The starting design, a nanobody of 125 residues, sat across the helices and neighboring loops of its target, the alkyl hydroperoxide reductase AhpD from Pseudomonadota. All structures and effects on binding described here were computed, not measured.

Target sequence: MTQAARINDFYHAAPASLQAMIALSTSVKKSSLGIRLVELVNLRISQINGCGVCIDMHWRDLIKQGMDPRHVNAIGGWREAPPSFFSASERAALNWAEAANALPHQQPGDDDFAQLKAHFDDNQIIELSYGIAVIRGWNVINASLHNQIPEVPAPGF

Starting sequence: QVQLVETGGGLVQTGGSLRLSCKASGRTGHVFAYGWFRQAPGKERDFVAKIIWVLGTTTYADSVKGRFTISRDNASNMVYLLMNNLKPEDTAVYYCAADYGYRVDGTEPDDFYYWGQGTQVTVSS

A model of the two together, with the target as the first chain:
Amino acid sequence: MTQAARINDFYHAAPASLQAMIALSTSVKKSSLGIRLVELVNLRISQINGCGVCIDMHWRDLIKQGMDPRHVNAIGGWREAPPSFFSASERAALNWAEAANALPHQQPGDDDFAQLKAHFDDNQIIELSYGIAVIRGWNVINASLHNQIPEVPAPGF
Amino acid sequence: QVQLVETGGGLVQTGGSLRLSCKASGRTGHVFAYGWFRQAPGKERDFVAKIIWVLGTTTYADSVKGRFTISRDNASNMVYLLMNNLKPEDTAVYYCAADYGYRVDGTEPDDFYYWGQGTQVTVSS
Repeated sequence: MTQAARINDFYHAAPASLQAMIALSTSVKKSSLGIRLVELVNLRISQINGCGVCIDMHWRDLIKQGMDPRHVNAIGGWREAPPSFFSASERAALNWAEAANALPHQQPGDDDFAQLKAHFDDNQIIELSYGIAVIRGWNVINASLHNQIPEVPAPGF
Repeated sequence: QVQLVETGGGLVQTGGSLRLSCKASGRTGHVFAYGWFRQAPGKERDFVAKIIWVLGTTTYADSVKGRFTISRDNASNMVYLLMNNLKPEDTAVYYCAADYGYRVDGTEPDDFYYWGQGTQVTVSS
């Protein structure tokens, strides 16, 4: 059976909440983290949480940022990837994002935080933490309500 | 599936005005945003304007800012492009397009999944 969306008029049902989510997403994307890092985290967390529409969207965003498609394809195995694929700061952020996303089942550890502090200042750490919360929020909303990617690919993909 | 049908194209003199319409039908409740693009002969499809459907937030290409207005009518599932102070450079086939997702800042053709057939706008001197 095709998995149909649970709410047909999804975008009209809660416009104030939608606007707040979009505003937070936009603020994180404009932060000193830079758009590439934000989108790496968005894609990786979406893969872990199984949000198909989120995966498709953030994958396309990384390609449009000029990232080598082979490197994007490797993000699920970033720990195993060559050092040239992901920088030390990107690896620290991905490690932190995975650990934070594992709540409530696991807690980020002091070593995870120490790695993060080696690369990012307090503003960036808080912006990254908001970014993780936001993408997880989008993953919950879209996956729980069965908001699917379109069957037709975007032009050029 | 979403179907988009443009109407309202035609011939207009420089300085004139024209309003394009786009009727959306099908599974429109999951469309996040609608946009207008245009393609002049021998050129690539260029962004004109975008509206985030429920929020009413609009984005315009610099070349049309202050002259063009994108709007919507929720009751009829219509998207409009009001084009004022038209110039010969505005001559193109105009396409209505629909986005699927939650991306606010997408203005490239490959951000939009569904497209209409286009309507010709010709601006004469």

Residues are numbered sequentially along each chain, not by an antibody scheme. The binder's CDR1 and CDR2 lay against the N-terminal region of the target, around Phe10, Tyr11 and His12. CDR3 ran along the target helix bearing Cys54 through Lys64 and reached the C-terminal loop. Each variant was made from, and compared with, the best design so far, termed the reference.

The first variant carried glutamine in place of Tyr113, which was predicted to hurt binding severely. This CDR3 tyrosine had hydrogen-bonded to the target's Asp56 and Arg60 while resting against Pro150, Val152, Pro153 and Ala154. The variant could not be placed reliably on the target, but glutamine presumably lacked the reach and flat surface to bridge helix and loop.

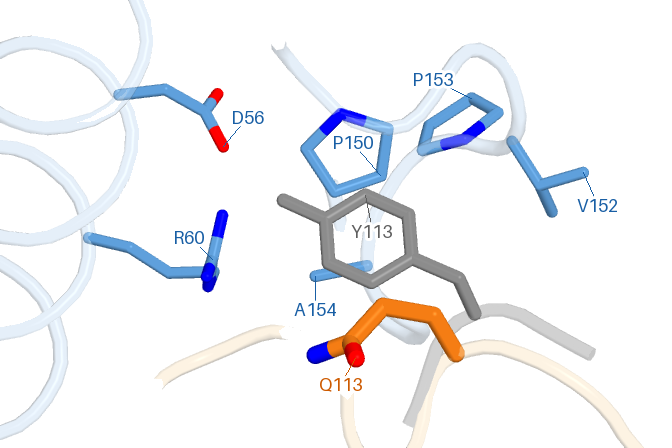
Glutamine (orange) in place of Tyr113 (gray), with target residues in blue, including Asp56, Arg60 and Pro150. Dashes in these pictures mark polar contacts in a single prediction; a bond that most other predictions lack is treated as absent in the text.

Predicted binding with isoleucine in place of Gly29 and methionine in place of Asp110 was about the same, and the reference was retained. In CDR1, isoleucine touched the target's Asn8, but backbone hydrogen bonding to Phe10 was lost. In CDR3, methionine gave up a salt bridge to the target's Lys64 while lying against Arg60, Lys64 and Phe157. The swaps may have been individually neutral or may have offset each other.

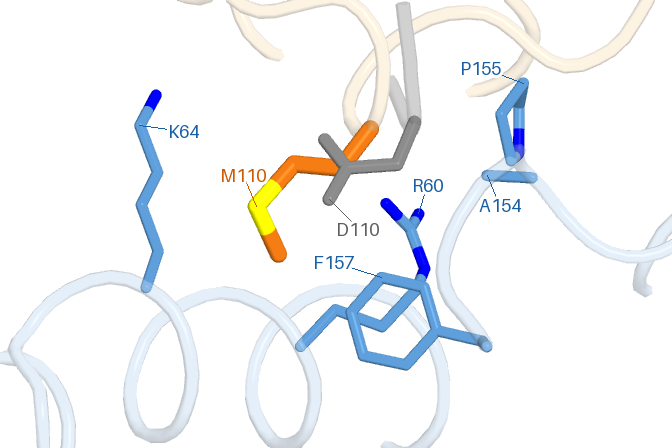
Methionine in place of Asp110, with target Arg60, Lys64 and Phe157.

Our calculations indicated that lysine in place of Arg103, together with proline in place of Phe112, strongly disfavored complex formation. Of these CDR3 residues, the arginine had formed a salt bridge with the target's Asp61 and a hydrogen bond to its Met57 backbone, whereas the phenylalanine only grazed the C-terminal loop. No dependable model of the complex emerged, so altered polar contacts could not be distinguished from backbone strain caused by proline.

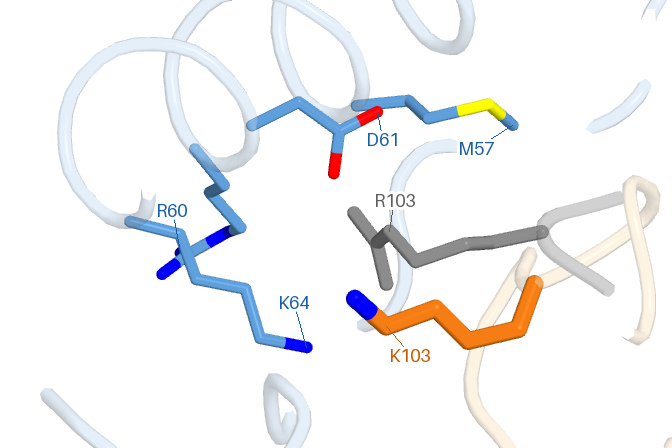
Lysine in place of Arg103, with target Met57, Arg60, Asp61 and Lys64.

In silico, methionine in place of Leu55 with histidine in place of Tyr102 lowered affinity. Methionine preserved the CDR2 contact with the target's Gln19. In CDR3, the tyrosine had nestled among the target's Cys54, Met57, His58 and Trp138, hydrogen-bonding to His58. Histidine bonded to the target's Tyr11 instead and no longer reached Cys54 or His58, a plausible cost, although the swaps were not separated.

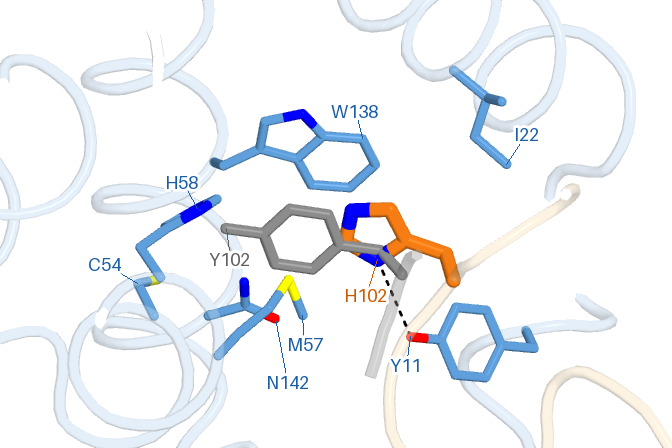
Histidine in place of Tyr102, with target Tyr11, Cys54, His58 and Trp138.

The binder bearing glycine in place of Arg103 was predicted to engage the target far less tightly than the reference. Its position on the target was uncertain, but this single swap showed that the arginine mattered, probably through its pairing with the target's Asp61 and its contact with Met57. Glycine may also have loosened CDR3.

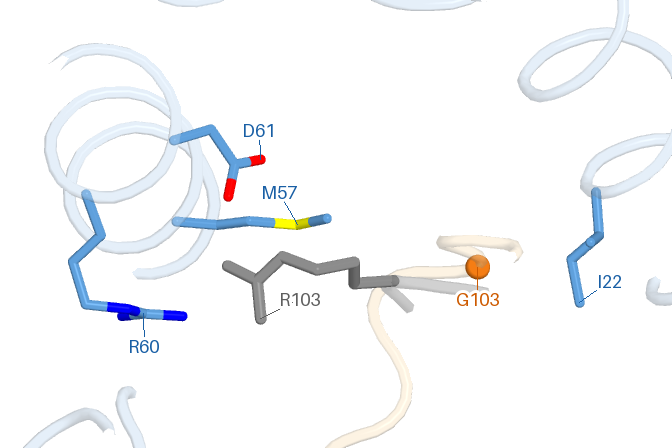
Glycine in place of Arg103, with target Met57, Arg60 and Asp61.

Next came isoleucine in place of Leu55 with methionine in place of Tyr102, a combination expected to hurt binding. Isoleucine still met the target's Gln19. Methionine lay against the target's Tyr11, Met57 and Trp138 but missed Cys54 and His58, and the binder's Gly101 lost its backbone hydrogen bond to Tyr11. The contacts again pointed to position 102 without isolating it.

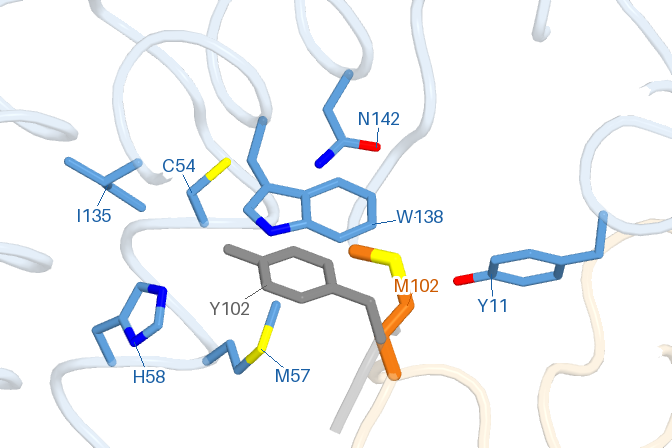
Methionine in place of Tyr102, with target Tyr11, Met57, His58 and Trp138.

Modelled binding with phenylalanine in place of Tyr102 was weaker. Removing only the hydroxyl eliminated the hydrogen bond to the target's His58, and the ring contacted Tyr11 instead of Cys54 and His58. The binder's Gly101 again lost its backbone bond. The hydroxyl therefore appeared to hold both the ring and the adjoining backbone in position.

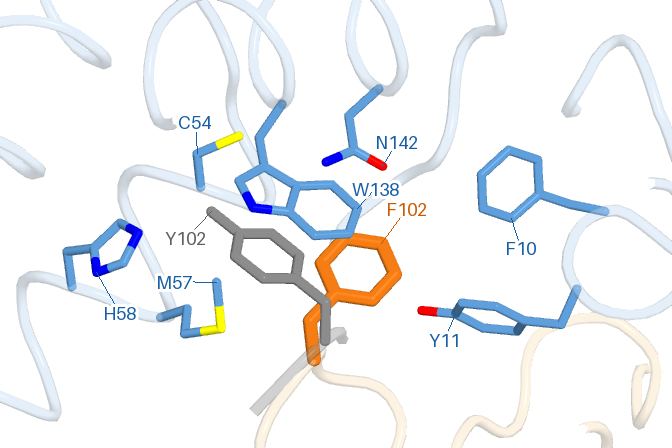
Phenylalanine in place of Tyr102, with target Tyr11, Cys54, His58 and Trp138.

The calculations indicated that threonine in place of Val104, with phenylalanine in place of Tyr114, favored complex formation. Threonine, similar in shape to valine, stayed against the target's Ile22. Phenylalanine settled onto the target's Pro150, which tyrosine had only brushed, perhaps because the less polar ring suited that surface. Elsewhere, the binder's Phe32 reached target Leu18, and its Tyr100 gained a backbone hydrogen bond to target Tyr11. Neither CDR3 swap could be credited alone, and both entered the new reference.

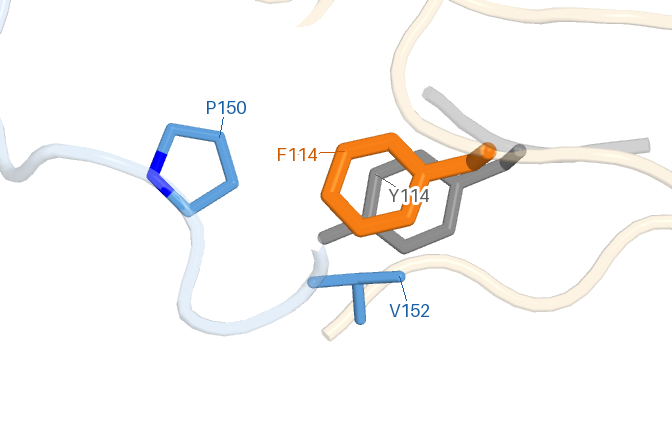
Phenylalanine in place of Tyr114, with target Pro150 and Val152.

In silico, serine in place of Asp110 raised affinity, and this swap was also carried forward. A hydrogen bond to the target's Lys64 replaced the salt bridge, while the backbone bond to Arg60 and the contact with Phe157 persisted. The binder's Val54 also gained contact with target Pro15. As the methionine variant had hinted, the charge seemed dispensable, possibly because the binder's Asp111 already paired with the same lysine.

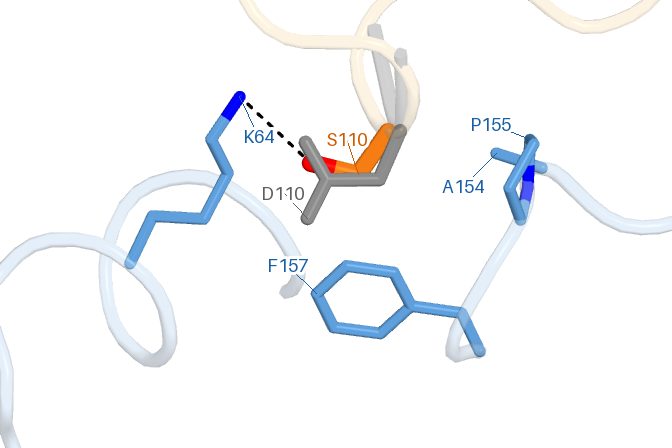
Serine in place of Asp110, with target Lys64 and Phe157.

The binder bearing serine in place of Gly101 and glutamate in place of Tyr102 was modelled as engaging the target much less tightly than the reference. Serine touched the target's Met57 but lacked glycine's backbone bond to Tyr11. Glutamate hydrogen-bonded to the target's Tyr11 and Asn142 while leaving Cys54, Met57 and His58, and the salt bridge from binder Asp105 to target Lys29 disappeared. Partly burying a charge may have been costly, as may adding a side chain at position 101.

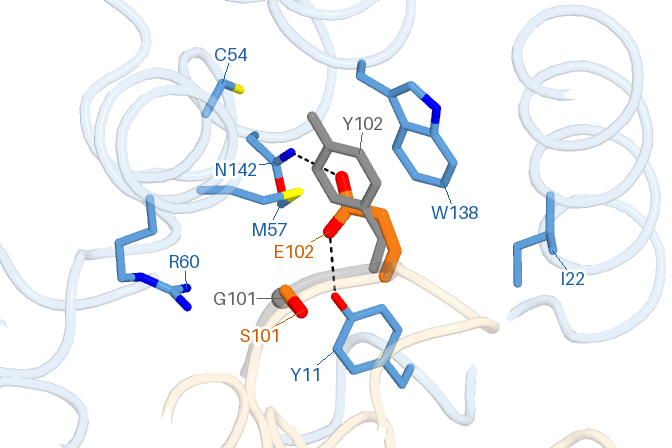
Glutamate in place of Tyr102 and serine in place of Gly101, with target Tyr11, Met57, Trp138 and Asn142.

Turning to CDR2, serine in place of Leu55 was predicted to hurt binding. Leucine had leaned on the target's Gln19, as had methionine and isoleucine, whereas serine scarcely reached it. Although glutamine ends in a polar amide, its methylene groups offer nonpolar surface, which a larger side chain probably covered better.

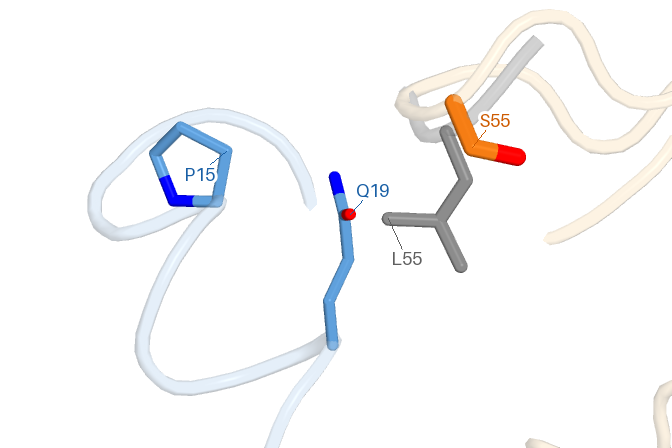
Serine in place of Leu55, with target Pro15 and Gln19.

Computed binding with tyrosine in place of Phe32 was much weaker. This CDR1 ring had occupied a hydrophobic patch formed by the target's Tyr11, Leu18 and Ile22. Tyrosine lost the Leu18 contact, and the binder's His30 parted from target Phe10. The added hydroxyl likely fitted poorly in a patch that offered it no hydrogen bond.

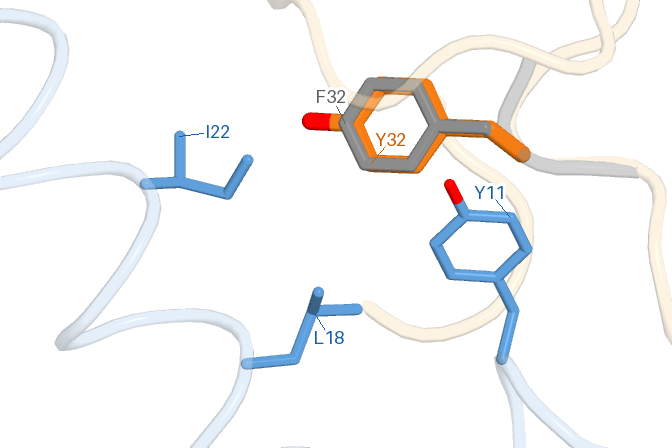
Tyrosine in place of Phe32, with target Tyr11, Leu18 and Ile22.

Our calculations indicated that arginine in place of Tyr113 greatly disfavored complex formation. Arginine made a salt bridge with the target's Asp56 and hydrogen bonds to the backbone of Pro150 and Val152, but it brought a positive charge close to Arg60, formerly a hydrogen-bond partner. The binder's His30, Gly101 and Tyr102 also lost contacts. Repulsion and these wider disturbances apparently outweighed the new polar bonds.

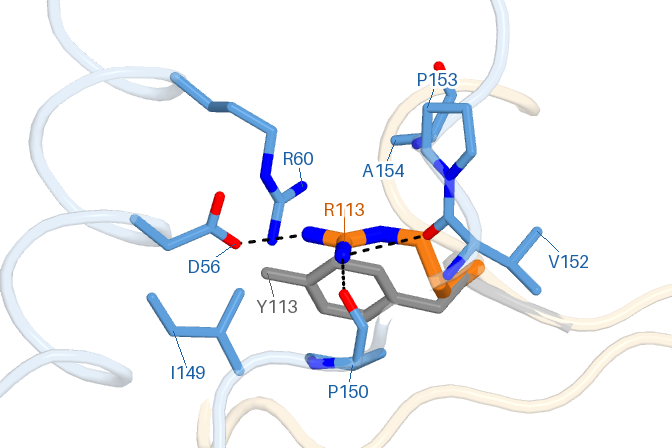
Arginine in place of Tyr113, with target Asp56, Arg60, Pro150 and Val152.

In silico, phenylalanine in place of Gly29 lowered affinity sharply. In the reference, glycine formed main-chain hydrogen bonds with the target's Phe10 and Tyr11. The ring lay on the target's Asn8 and Asp9 instead, and the binder's His30 lost its hold on target Ile7, Asn8 and Phe10. Its bulk probably displaced CDR1 more than isoleucine had, although that earlier swap was not tested alone.

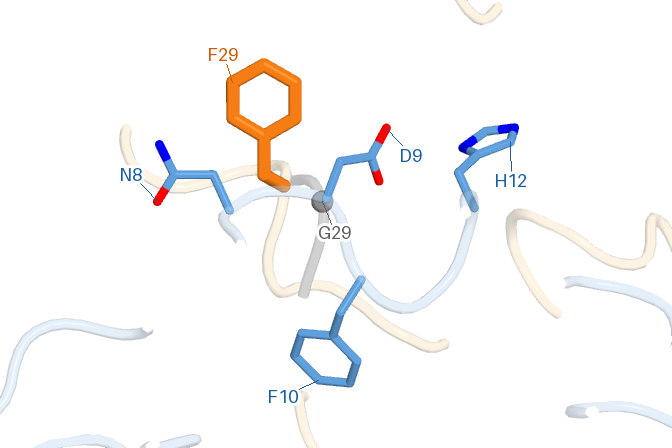
Phenylalanine in place of Gly29, with target Asn8, Asp9 and Phe10.

The binder bearing valine in place of Phe32 was expected to engage the target less tightly than the reference. Valine only skimmed the target's Tyr11 and missed Leu18 and Ile22. The binder's Val54 and Tyr100 also lost contact with that tyrosine, although its Tyr102 gained some. The penalty was smaller than with tyrosine at position 32, suggesting that the patch tolerated underfilling better than an added hydroxyl.

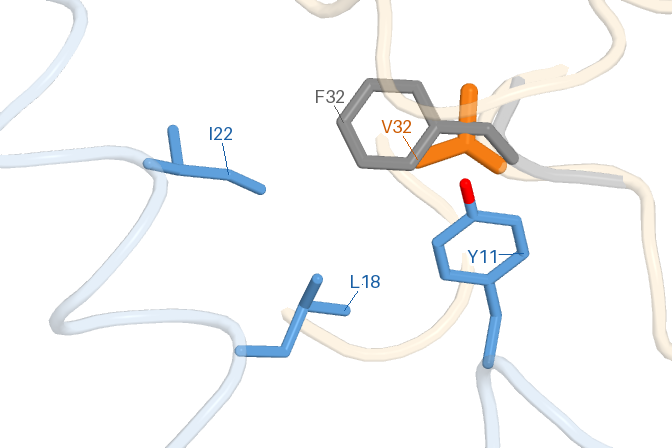
Valine in place of Phe32, with target Tyr11, Leu18 and Ile22.

Another variant combined lysine in place of Arg103 with asparagine in place of Asp111, and was predicted to hurt binding badly. Lysine kept the salt bridge to the target's Asp61 but left Met57 and sat near both Lys29 and Lys64. Asparagine forfeited the salt bridge to target Lys64, and the binder's Asp105 lost its own to target Lys29. The CDR3 charge network appeared disrupted, with neither swap's share established.

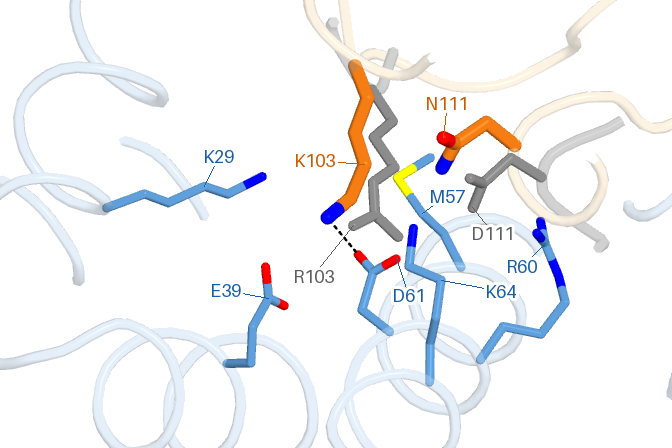
Lysine in place of Arg103 and asparagine in place of Asp111, with target Lys29, Met57, Asp61 and Lys64.

The best design overall carried threonine in place of Val104, serine in place of Asp110 and phenylalanine in place of Tyr114. Its predicted binding was far better than that of the starting design, and its interface was modelled with confidence.

Final sequence: QVQLVETGGGLVQTGGSLRLSCKASGRTGHVFAYGWFRQAPGKERDFVAKIIWVLGTTTYADSVKGRFTISRDNASNMVYLLMNNLKPEDTAVYYCAADYGYRTDGTEPSDFYFWGQGTQVTVSS

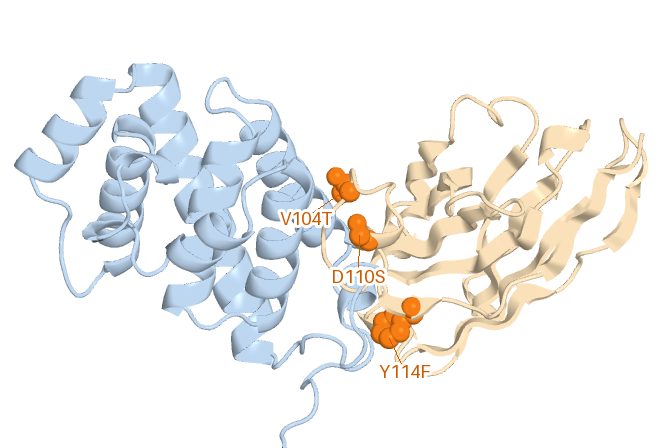
The final complex, with the target pale blue, the binder pale orange and the changed side chains as orange spheres.

Taken together, the predictions favored an interface carried by the binder's Tyr102, Arg103 and Tyr113: respectively, a ring with a hydroxyl for target His58, a long cation spanning target Met57 and Asp61, and a hydrogen-bonding aromatic between the target's helix and C-terminal loop. Against the N-terminal region, they favored glycine at binder position 29, phenylalanine at 32 and a sizeable nonpolar side chain at 55. They also preferred a small, neutral polar residue at 110 and the pairing of Thr104 with Phe114, with Asp105 and Asp111 still facing the target's lysines. They disfavored aromatic bulk at 29, a hydroxyl at 32, shortened side chains at 32, 55 or 103, loss of the hydroxyl at 102, and a positive charge at 113.